Sequence changes in a minibinder against arsenate reductase

The target is a Kangiellaceae protein of the group comprising arsenate reductase and its relatives.

Target sequence: MSKAVTIYGIPNCDTVRKAVKWLEANDIKHEFVDYRKNPLPRKEIESWDKAIGWETFLNKRSTAWKPLDQSVKDNIDRDSALDLMLEKVTLIKRPVLVLKDGSNIDVHLSFKPEQYQAIFN

Starting binder sequence: PTLLEIARRYGFWEPILQRTRARLREREAAGASAGEIDEIEERIEEVEEIQSELQLAYEKTYEEVMRALQ

Computed backbone of the complex, before any changes:
Amino acid sequence: MSKAVTIYGIPNCDTVRKAVKWLEANDIKHEFVDYRKNPLPRKEIESWDKAIGWETFLNKRSTAWKPLDQSVKDNIDRDSALDLMLEKVTLIKRPVLVLKDGSNIDVHLSFKPEQYQAIFN
Amino acid sequence: PTLLEIARRYGFWEPILQRTRARLREREAAGASAGEIDEIEERIEEVEEIQSELQLAYEKTYEEVMRALQ
Repeated sequence: MSKAVTIYGIPNCDTVRKAVKWLEANDIKHEFVDYRKNPLPRKEIESWDKAIGWETFLNKRSTAWKPLDQSVKDNIDRDSALDLMLEKVTLIKRPVLVLKDGSNIDVHLSFKPEQYQAIFN
Repeated sequence: PTLLEIARRYGFWEPILQRTRARLREREAAGASAGEIDEIEERIEEVEEIQSELQLAYEKTYEEVMRALQ
């Protein structure tokens, strides 16, 4: 019984493209979600926070992070980070790979072939 | 600048991004510092975000125009 595989990101990101091509080349059934076009449910990113911690997937390199007021950046916490990510989804690192197996969730960030090889083999 | 001008201006960057990513990999293999690699990657990611935002704005505008022409 296979896990449900979803990969999140934006389609013009080179790293996201490479991740999707790797999944296709390795015959891994998956769904790609463009999170700019498909609003993420808050419960989804709450599950990512529980799995790997919101700090790991917060994208401080994003064009949405840099213009934020310094007080917002300095006082960021779980709830404000998740609120901001839902408002400006590029505050989420890309790609995000999510494997679900019943109640179990496994979340991975970025893409390297070796990393995906280890996850799926 | 209009949404169309922005989309036209930034849409031309896709081939440059592909070549820049290739050169980034070459510099990484040649031993460039982690800081240098990080800076270049950050610039590429910023352009990707701008390109994506412009593409979404273009698509929304196109759909609005097509509905108005109905």

All structures and outcomes described here are predictions, and none comes from an experiment.

(1) Carrying Glu45Asp/Glu49Leu/Glu53Arg, the binder is predicted to attach less firmly than the starting design, which serves as the template until a mutant improves on it. In the template's second helix, Glu45 forms a salt bridge with target Arg61, Glu49 pairs with target Arg94 and hydrogen-bonds to target Ser62 and Thr63, and Glu53 only grazes target Arg36. The mutant cannot be placed reliably on the target. Losing negative charge beside these arginines is a plausible cause, but no one change can be blamed.

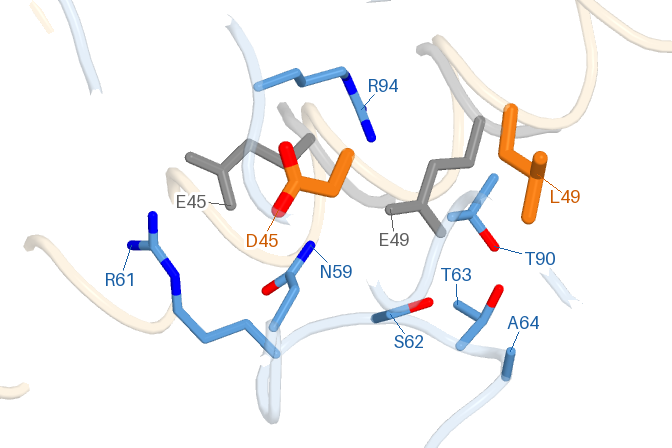
Glu49Leu and Glu45Asp, with old side chains in gray, new ones in orange, and target residues including Arg61, Ser62, Thr63 and Arg94 in blue. Only one of the repeated predictions is pictured each time, with dashes for its possible hydrogen bonds; the description keeps to bonds found in a majority of the models.

(2) Under Ser52Thr, the interface is predicted to become weaker. Binder Ser52, in helix 2, lies against target Arg36 and hydrogen-bonds to it. Threonine keeps the hydroxyl but adds a methyl branch near the backbone, which may crowd the site or turn the hydroxyl away. The mutant's binding geometry is too uncertain to check either idea.

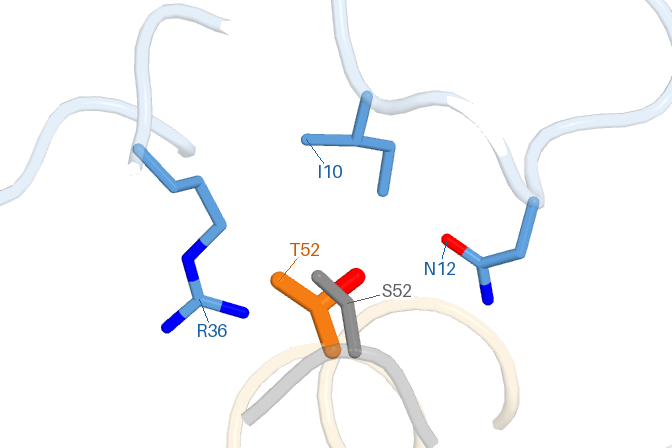
Ser52Thr, superimposed on the template's pose, with target Ile10, Asn12 and Arg36.

(3) For Glu42Ser/Glu48Asn/Glu49Asp, the prediction is reduced binding. In the template, Glu42 rests against target Arg61 and pairs with target Lys66. Binder Glu48 meets the target segment from Asn12 to Asp14 and, like binder Glu49, forms a salt bridge with target Arg94. No dependable arrangement emerges for the mutant. Each replacement is shorter and only the aspartate remains acidic, so both reach and charge may be lacking.

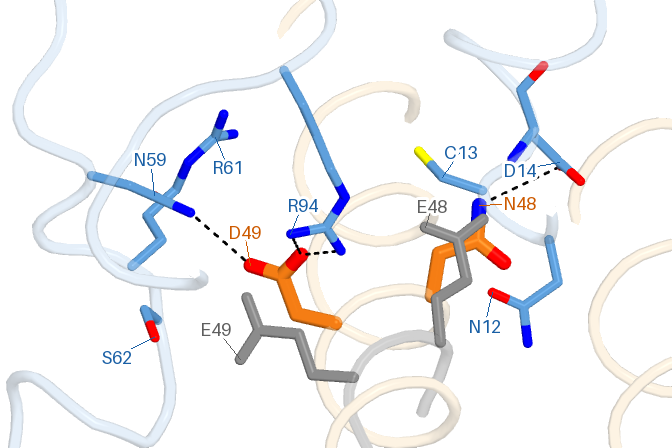
Glu49Asp and Glu48Asn with target Asn12, Cys13, Asp14, Ser62 and Arg94.

(4) Glu46Gln leaves the design a stronger predicted binder, and this mutant becomes the template. Glu46, in binder helix 2, lies against target Thr63 and forms a salt bridge with target Lys66. Gln46 keeps the Thr63 contact and trades the salt bridge for a hydrogen bond to the backbone of target Arg61. An amide can donate a hydrogen bond where a carboxylate cannot, which may explain the gain. Binder Arg43 also no longer sits near the similarly charged target Lys66.

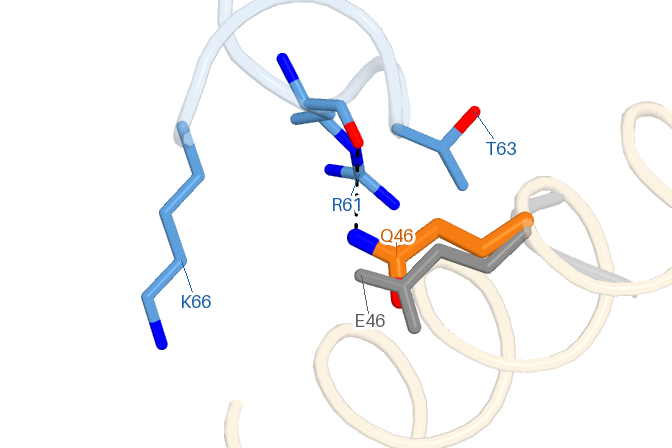
Glu46Gln with target Arg61, Thr63 and Lys66.

(5) Carrying Gln51Val, the binder is expected to attach about as firmly as before, and the change is not kept. Binder Gln51 hydrogen-bonds to target Asn12 in the starting design but only brushes it in the current template. Valine makes similarly marginal contact, so there seems to be little to lose or gain from this exchange.

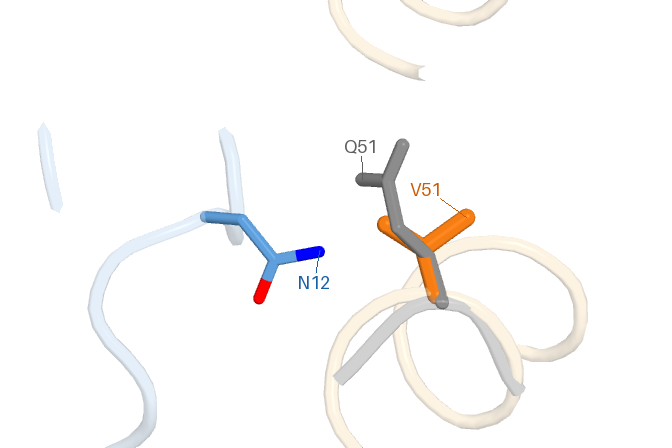
Gln51Val with target Asn12.

(6) Under Glu49Thr, the modelled interface becomes much weaker. Binder Glu49 fits against target Ser62, Thr90 and Arg94, forms a salt bridge with that arginine, and hydrogen-bonds to target Ser62 and to the side chain and backbone of target Thr63. The mutant has no trustworthy placement. Threonine is short and neutral, and probably cannot stand in for a carboxylate held among hydrogen-bond donors and a positive charge.

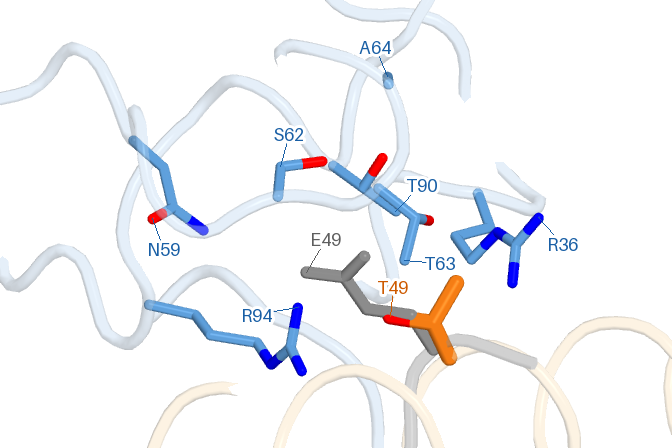
Glu49Thr with target Ser62, Thr63, Thr90 and Arg94.

(7) For Ser52Thr, now made in the Gln46 template, the prediction is greatly reduced binding. The binder's serine again hydrogen-bonds to target Arg36, and the threonine mutant again cannot be positioned with confidence. A loss in both backgrounds suggests that a hydroxyl is not sufficient here and that the small, unbranched shape of serine matters.

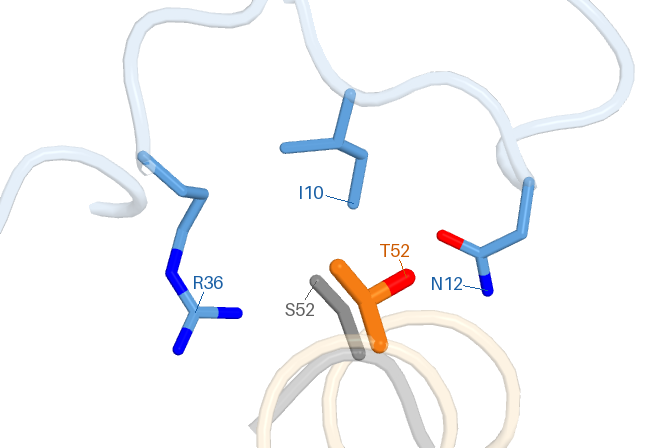
Ser52Thr, overlaid on the template's pose, beside target Ile10, Asn12 and Arg36.

(8) Glu42Tyr/Glu49Leu/Ser52Glu leaves the design a much weaker predicted binder. The changes affect the binder's contact with target Arg61 at position 42, its polar network with target Ser62, Thr63 and Arg94 at position 49, and its hydrogen bond to target Arg36 at position 52. The new contacts are unresolved. Leucine's side chain cannot make the polar bonds of Glu49, which could suffice to explain the loss, though the bulkier tyrosine and glutamate may add to it.

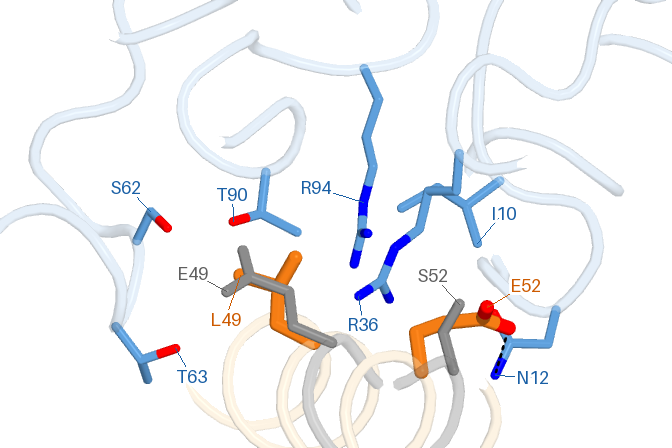
Glu49Leu and Ser52Glu with target Arg36, Ser62, Thr63 and Arg94.

(9) Carrying Glu42Gln, the binder is predicted to attach much more firmly, and this mutant becomes the template. In the preceding template, Glu42 lies against target Arg61 without forming a salt bridge, despite their opposite charges. Gln42 preserves the packing and adds a hydrogen bond to the arginine, suggesting that a well-placed polar group counts for more than charge here. The gain comes even though binder Glu14 loses its salt bridge with target Arg17 and binder Glu48 now lies near the acidic target Asp14.

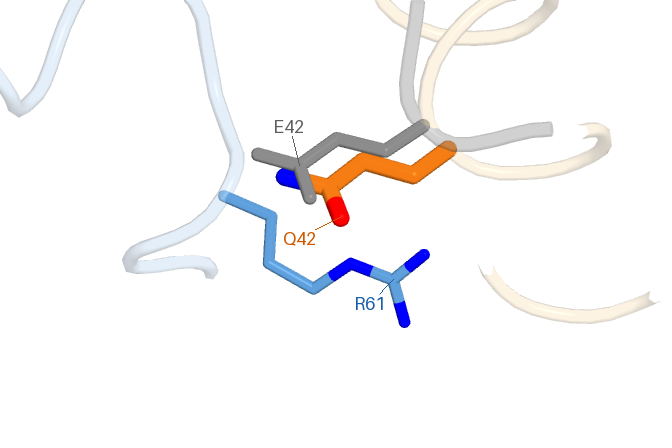
Glu42Gln with target Arg61.

(10) Under Ile44Lys, the computed interface becomes weaker. Ile44, in binder helix 2, has no persistent contact with the target, whereas Lys44 forms a salt bridge with target Asp14. Meanwhile binder Arg21 loses its hydrogen bond to the backbone of target Asn12, and binder Gln51 gains one to that residue. The lysine may disturb Arg21, which also pairs with target Asp14, but the contacts do not clearly explain the net loss.

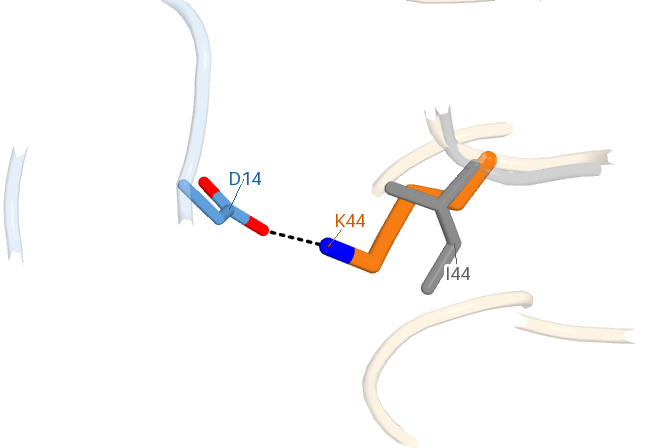
Ile44Lys with target Asp14.

(11) For Glu64Arg, the prediction is sharply reduced binding. Position 64 lies toward the end of binder helix 2, and neither side chain touches the target consistently. Elsewhere, binder Arg21 loses its salt bridge with target Asp14, while binder Ile50 and Gln51 gain contacts with target Thr63 and Asn12, respectively. No direct contact accounts for so large an effect, although a less negative binder may be less suited to this arginine-rich site.

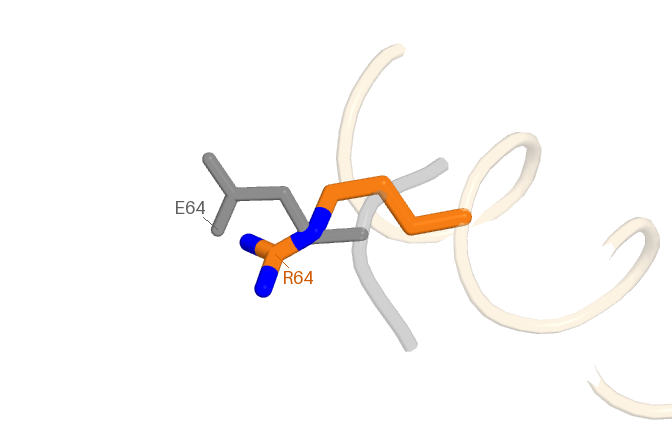
Glu64Arg, with no target residue near enough to be drawn.

(12) Asp38Glu leaves the design a far weaker binder in the prediction. Asp38, early in binder helix 2, holds target Arg61 through a salt bridge and a hydrogen bond involving the backbone, whereas Glu38 scarcely meets it. Because the charge is unchanged, the likely cause is geometric: the extra methylene appears to carry the carboxylate out of position. A new hydrogen bond from binder Gln51 to target Asn12 does not compensate.

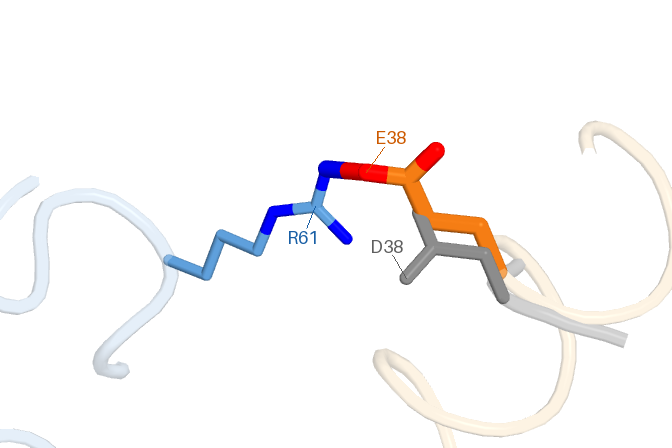
Asp38Glu with target Arg61.

(13) Carrying Gln42Tyr, the binder is expected to attach much less firmly. Tyrosine still lies against target Arg61 but lacks the glutamine's hydrogen bond, and binder Gln46 loses its bond to the same arginine's backbone. The ring may be too bulky to preserve the polar fit around this target loop. New contacts, including those from binder Tyr10 and Glu14 to target Arg17, do not offset the loss.

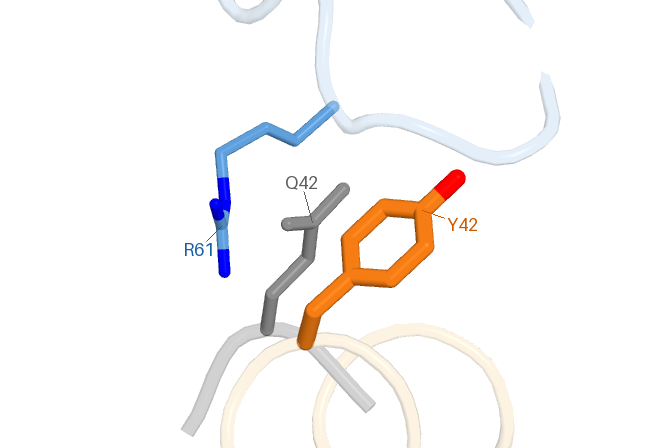
Gln42Tyr with target Arg61.

(14) Under Glu41Leu/Glu49Gln/Ser52Asp, the interface is predicted to become far weaker. In the template, Glu41 only skims target Arg61, whereas Glu49 pairs with target Arg94 and Ser52 is hydrogen-bonded to target Arg36. The mutant yields no reliable complex. Glutamine retains the length of Glu49 without its charge, and aspartate may fit poorly in the serine's place, but these effects cannot be separated.

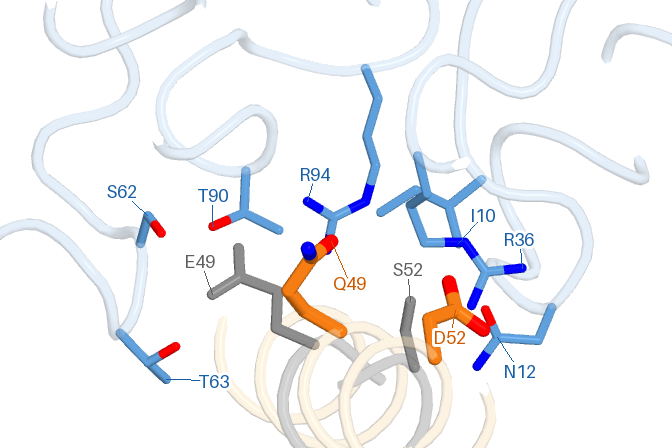
Glu49Gln and Ser52Asp, superimposed on the template's pose, with target Arg36, Ser62, Thr63 and Arg94.

(15) For Arg21Trp/Glu48Tyr/Glu49Ile, the prediction is greatly reduced binding. Arg21, in binder helix 1, pairs with target Asp14 and bonds to the backbone of target Asn12. Binder Glu48 lies against target Cys13 and bonds to the backbone of target Asp14, while binder Glu49 engages target Ser62, Thr63 and Arg94. Where the mutant sits is uncertain, but aromatic and aliphatic side chains are probably poor substitutes for charged ones on so polar a surface.

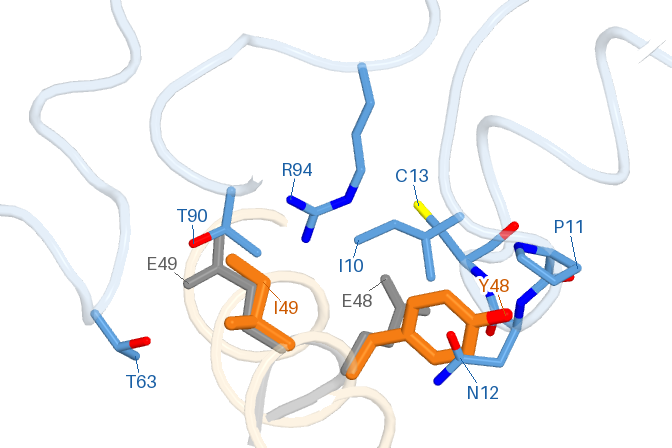
Glu49Ile and Glu48Tyr, overlaid on the template's pose, with target Asn12, Cys13, Thr63 and Arg94.

(16) Glu49Leu leaves the design a much weaker predicted binder, with no well-defined position on the target. This mutant isolates a change present in mutants 1 and 8 and shows that it is damaging by itself in this template. Leucine offers neither a charge for target Arg94 nor side-chain acceptors for target Ser62 and Thr63, and hydrophobic bulk apparently cannot replace them.

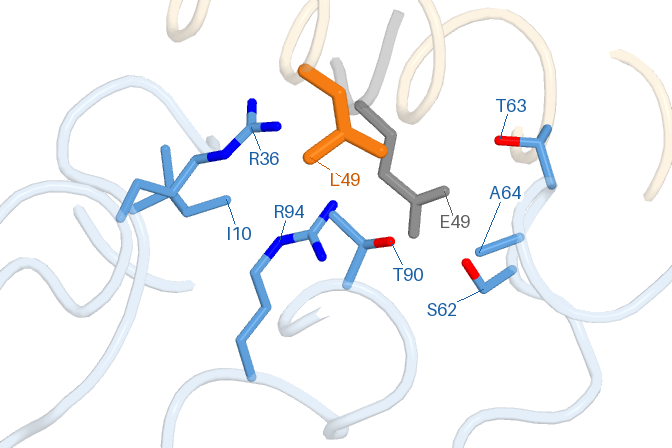
Glu49Leu with target Ser62, Thr63, Thr90 and Arg94.

(17) Carrying Leu4Arg/Gln42Asn/Ile44Lys, the binder is predicted to attach more firmly, and all three changes enter the template. Neither leucine nor arginine at position 4, in binder helix 1, makes lasting contact with the target. Asn42 keeps the glutamine's hydrogen bond and packing with target Arg61 using a shorter side chain. Lys44 both pairs with and lies against target Asp14, while binder Arg21 and Glu48 lose hydrogen bonds to target Asn12, and Arg21 no longer packs against target Asp14. Since Ile44Lys alone is unfavorable in mutant 10, the gain seems to need at least one of the other changes, but which is unknown.

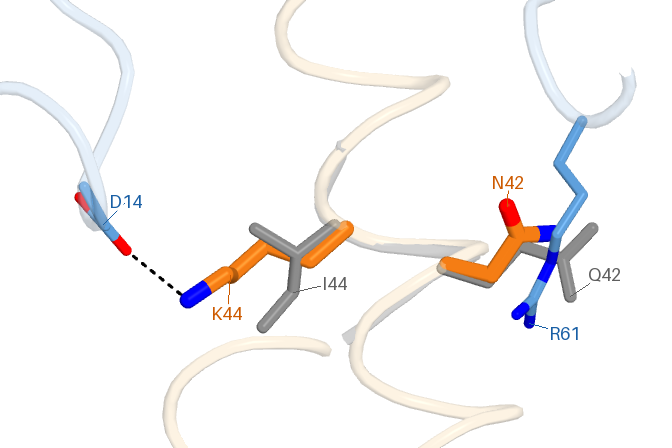
Gln42Asn and Ile44Lys with target Asp14 and Arg61.

(18) Under Asn42Trp/Glu48Asn/Ile50Asn, the modelled interface becomes much weaker. In the template, Asn42 bonds to target Arg61, Glu48 meets target Cys13 and the backbone of target Asp14, and Ile50 rests on target Thr63. The mutant's contacts cannot be assigned reliably. Tryptophan may fit poorly, as tyrosine seems to at position 42, and the asparagines give up reach at position 48 and nonpolar surface at position 50. Their individual shares are unknown.

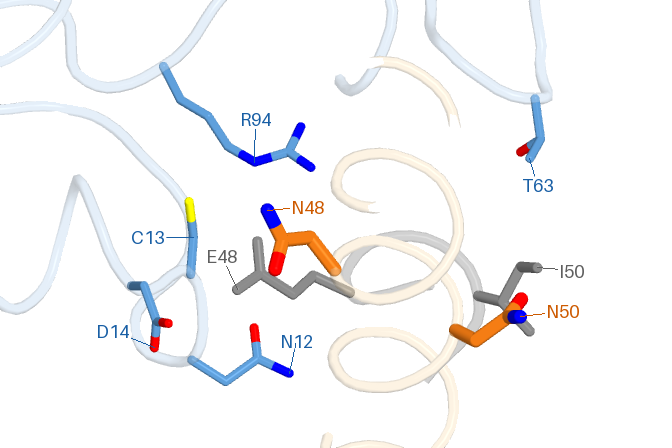
Glu48Asn and Ile50Asn with target Asn12, Cys13, Asp14, Thr63 and Arg94.

The best design overall is mutant 17, which differs from the start by Leu4Arg/Glu42Asn/Ile44Lys/Glu46Gln. It is predicted to bind far better than the starting design, and its interface is modelled with confidence.

Final binder sequence: PTLREIARRYGFWEPILQRTRARLREREAAGASAGEIDEIENRKEQVEEIQSELQLAYEKTYEEVMRALQ

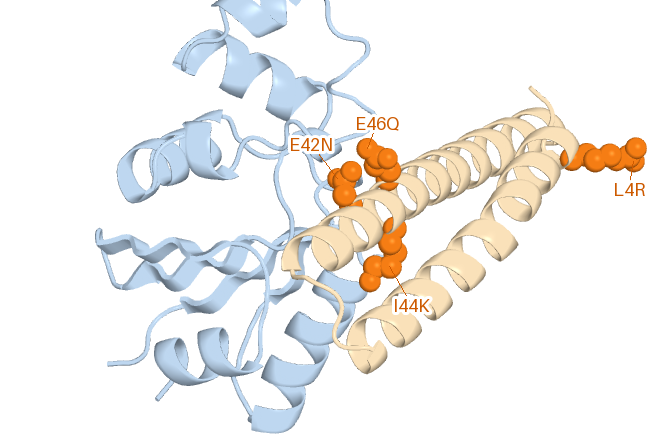
The whole final complex, with the target in pale blue, the binder in pale orange and the side chains that differ from the start as orange spheres.

Against this target, the predictions favor a polar, largely acidic face on binder helix 2. Its center is Glu49, whose carboxylate joins target Ser62, Thr63 and Arg94, and every mutant that replaces it fares worse. Around target Arg61, they favor the short acid Asp38, an amide (glutamine or asparagine) at binder position 42, and glutamine at binder position 46. Opposite target Arg36, they favor the small Ser52.

The best design also sets binder Glu48 against target Cys13 and the Asp14 backbone, binder Arg21 against target Asp14, binder Ile50 against target Thr63, and binder Leu56 and Glu59 against target Lys37, although none of these is tested alone. Binder position 51 tolerates valine, and binder Lys44 is supported only together with Arg4 and Asn42.

In the binder, the predictions argue against short or nonpolar residues at position 49, aromatic rings at 42, threonine at 52, a longer acid at 38 and arginine at 64, even though that position makes no steady contact. They also caution against choosing by charge alone, since neutral amides outperform glutamate at positions 42 and 46 despite the target's nearby arginine.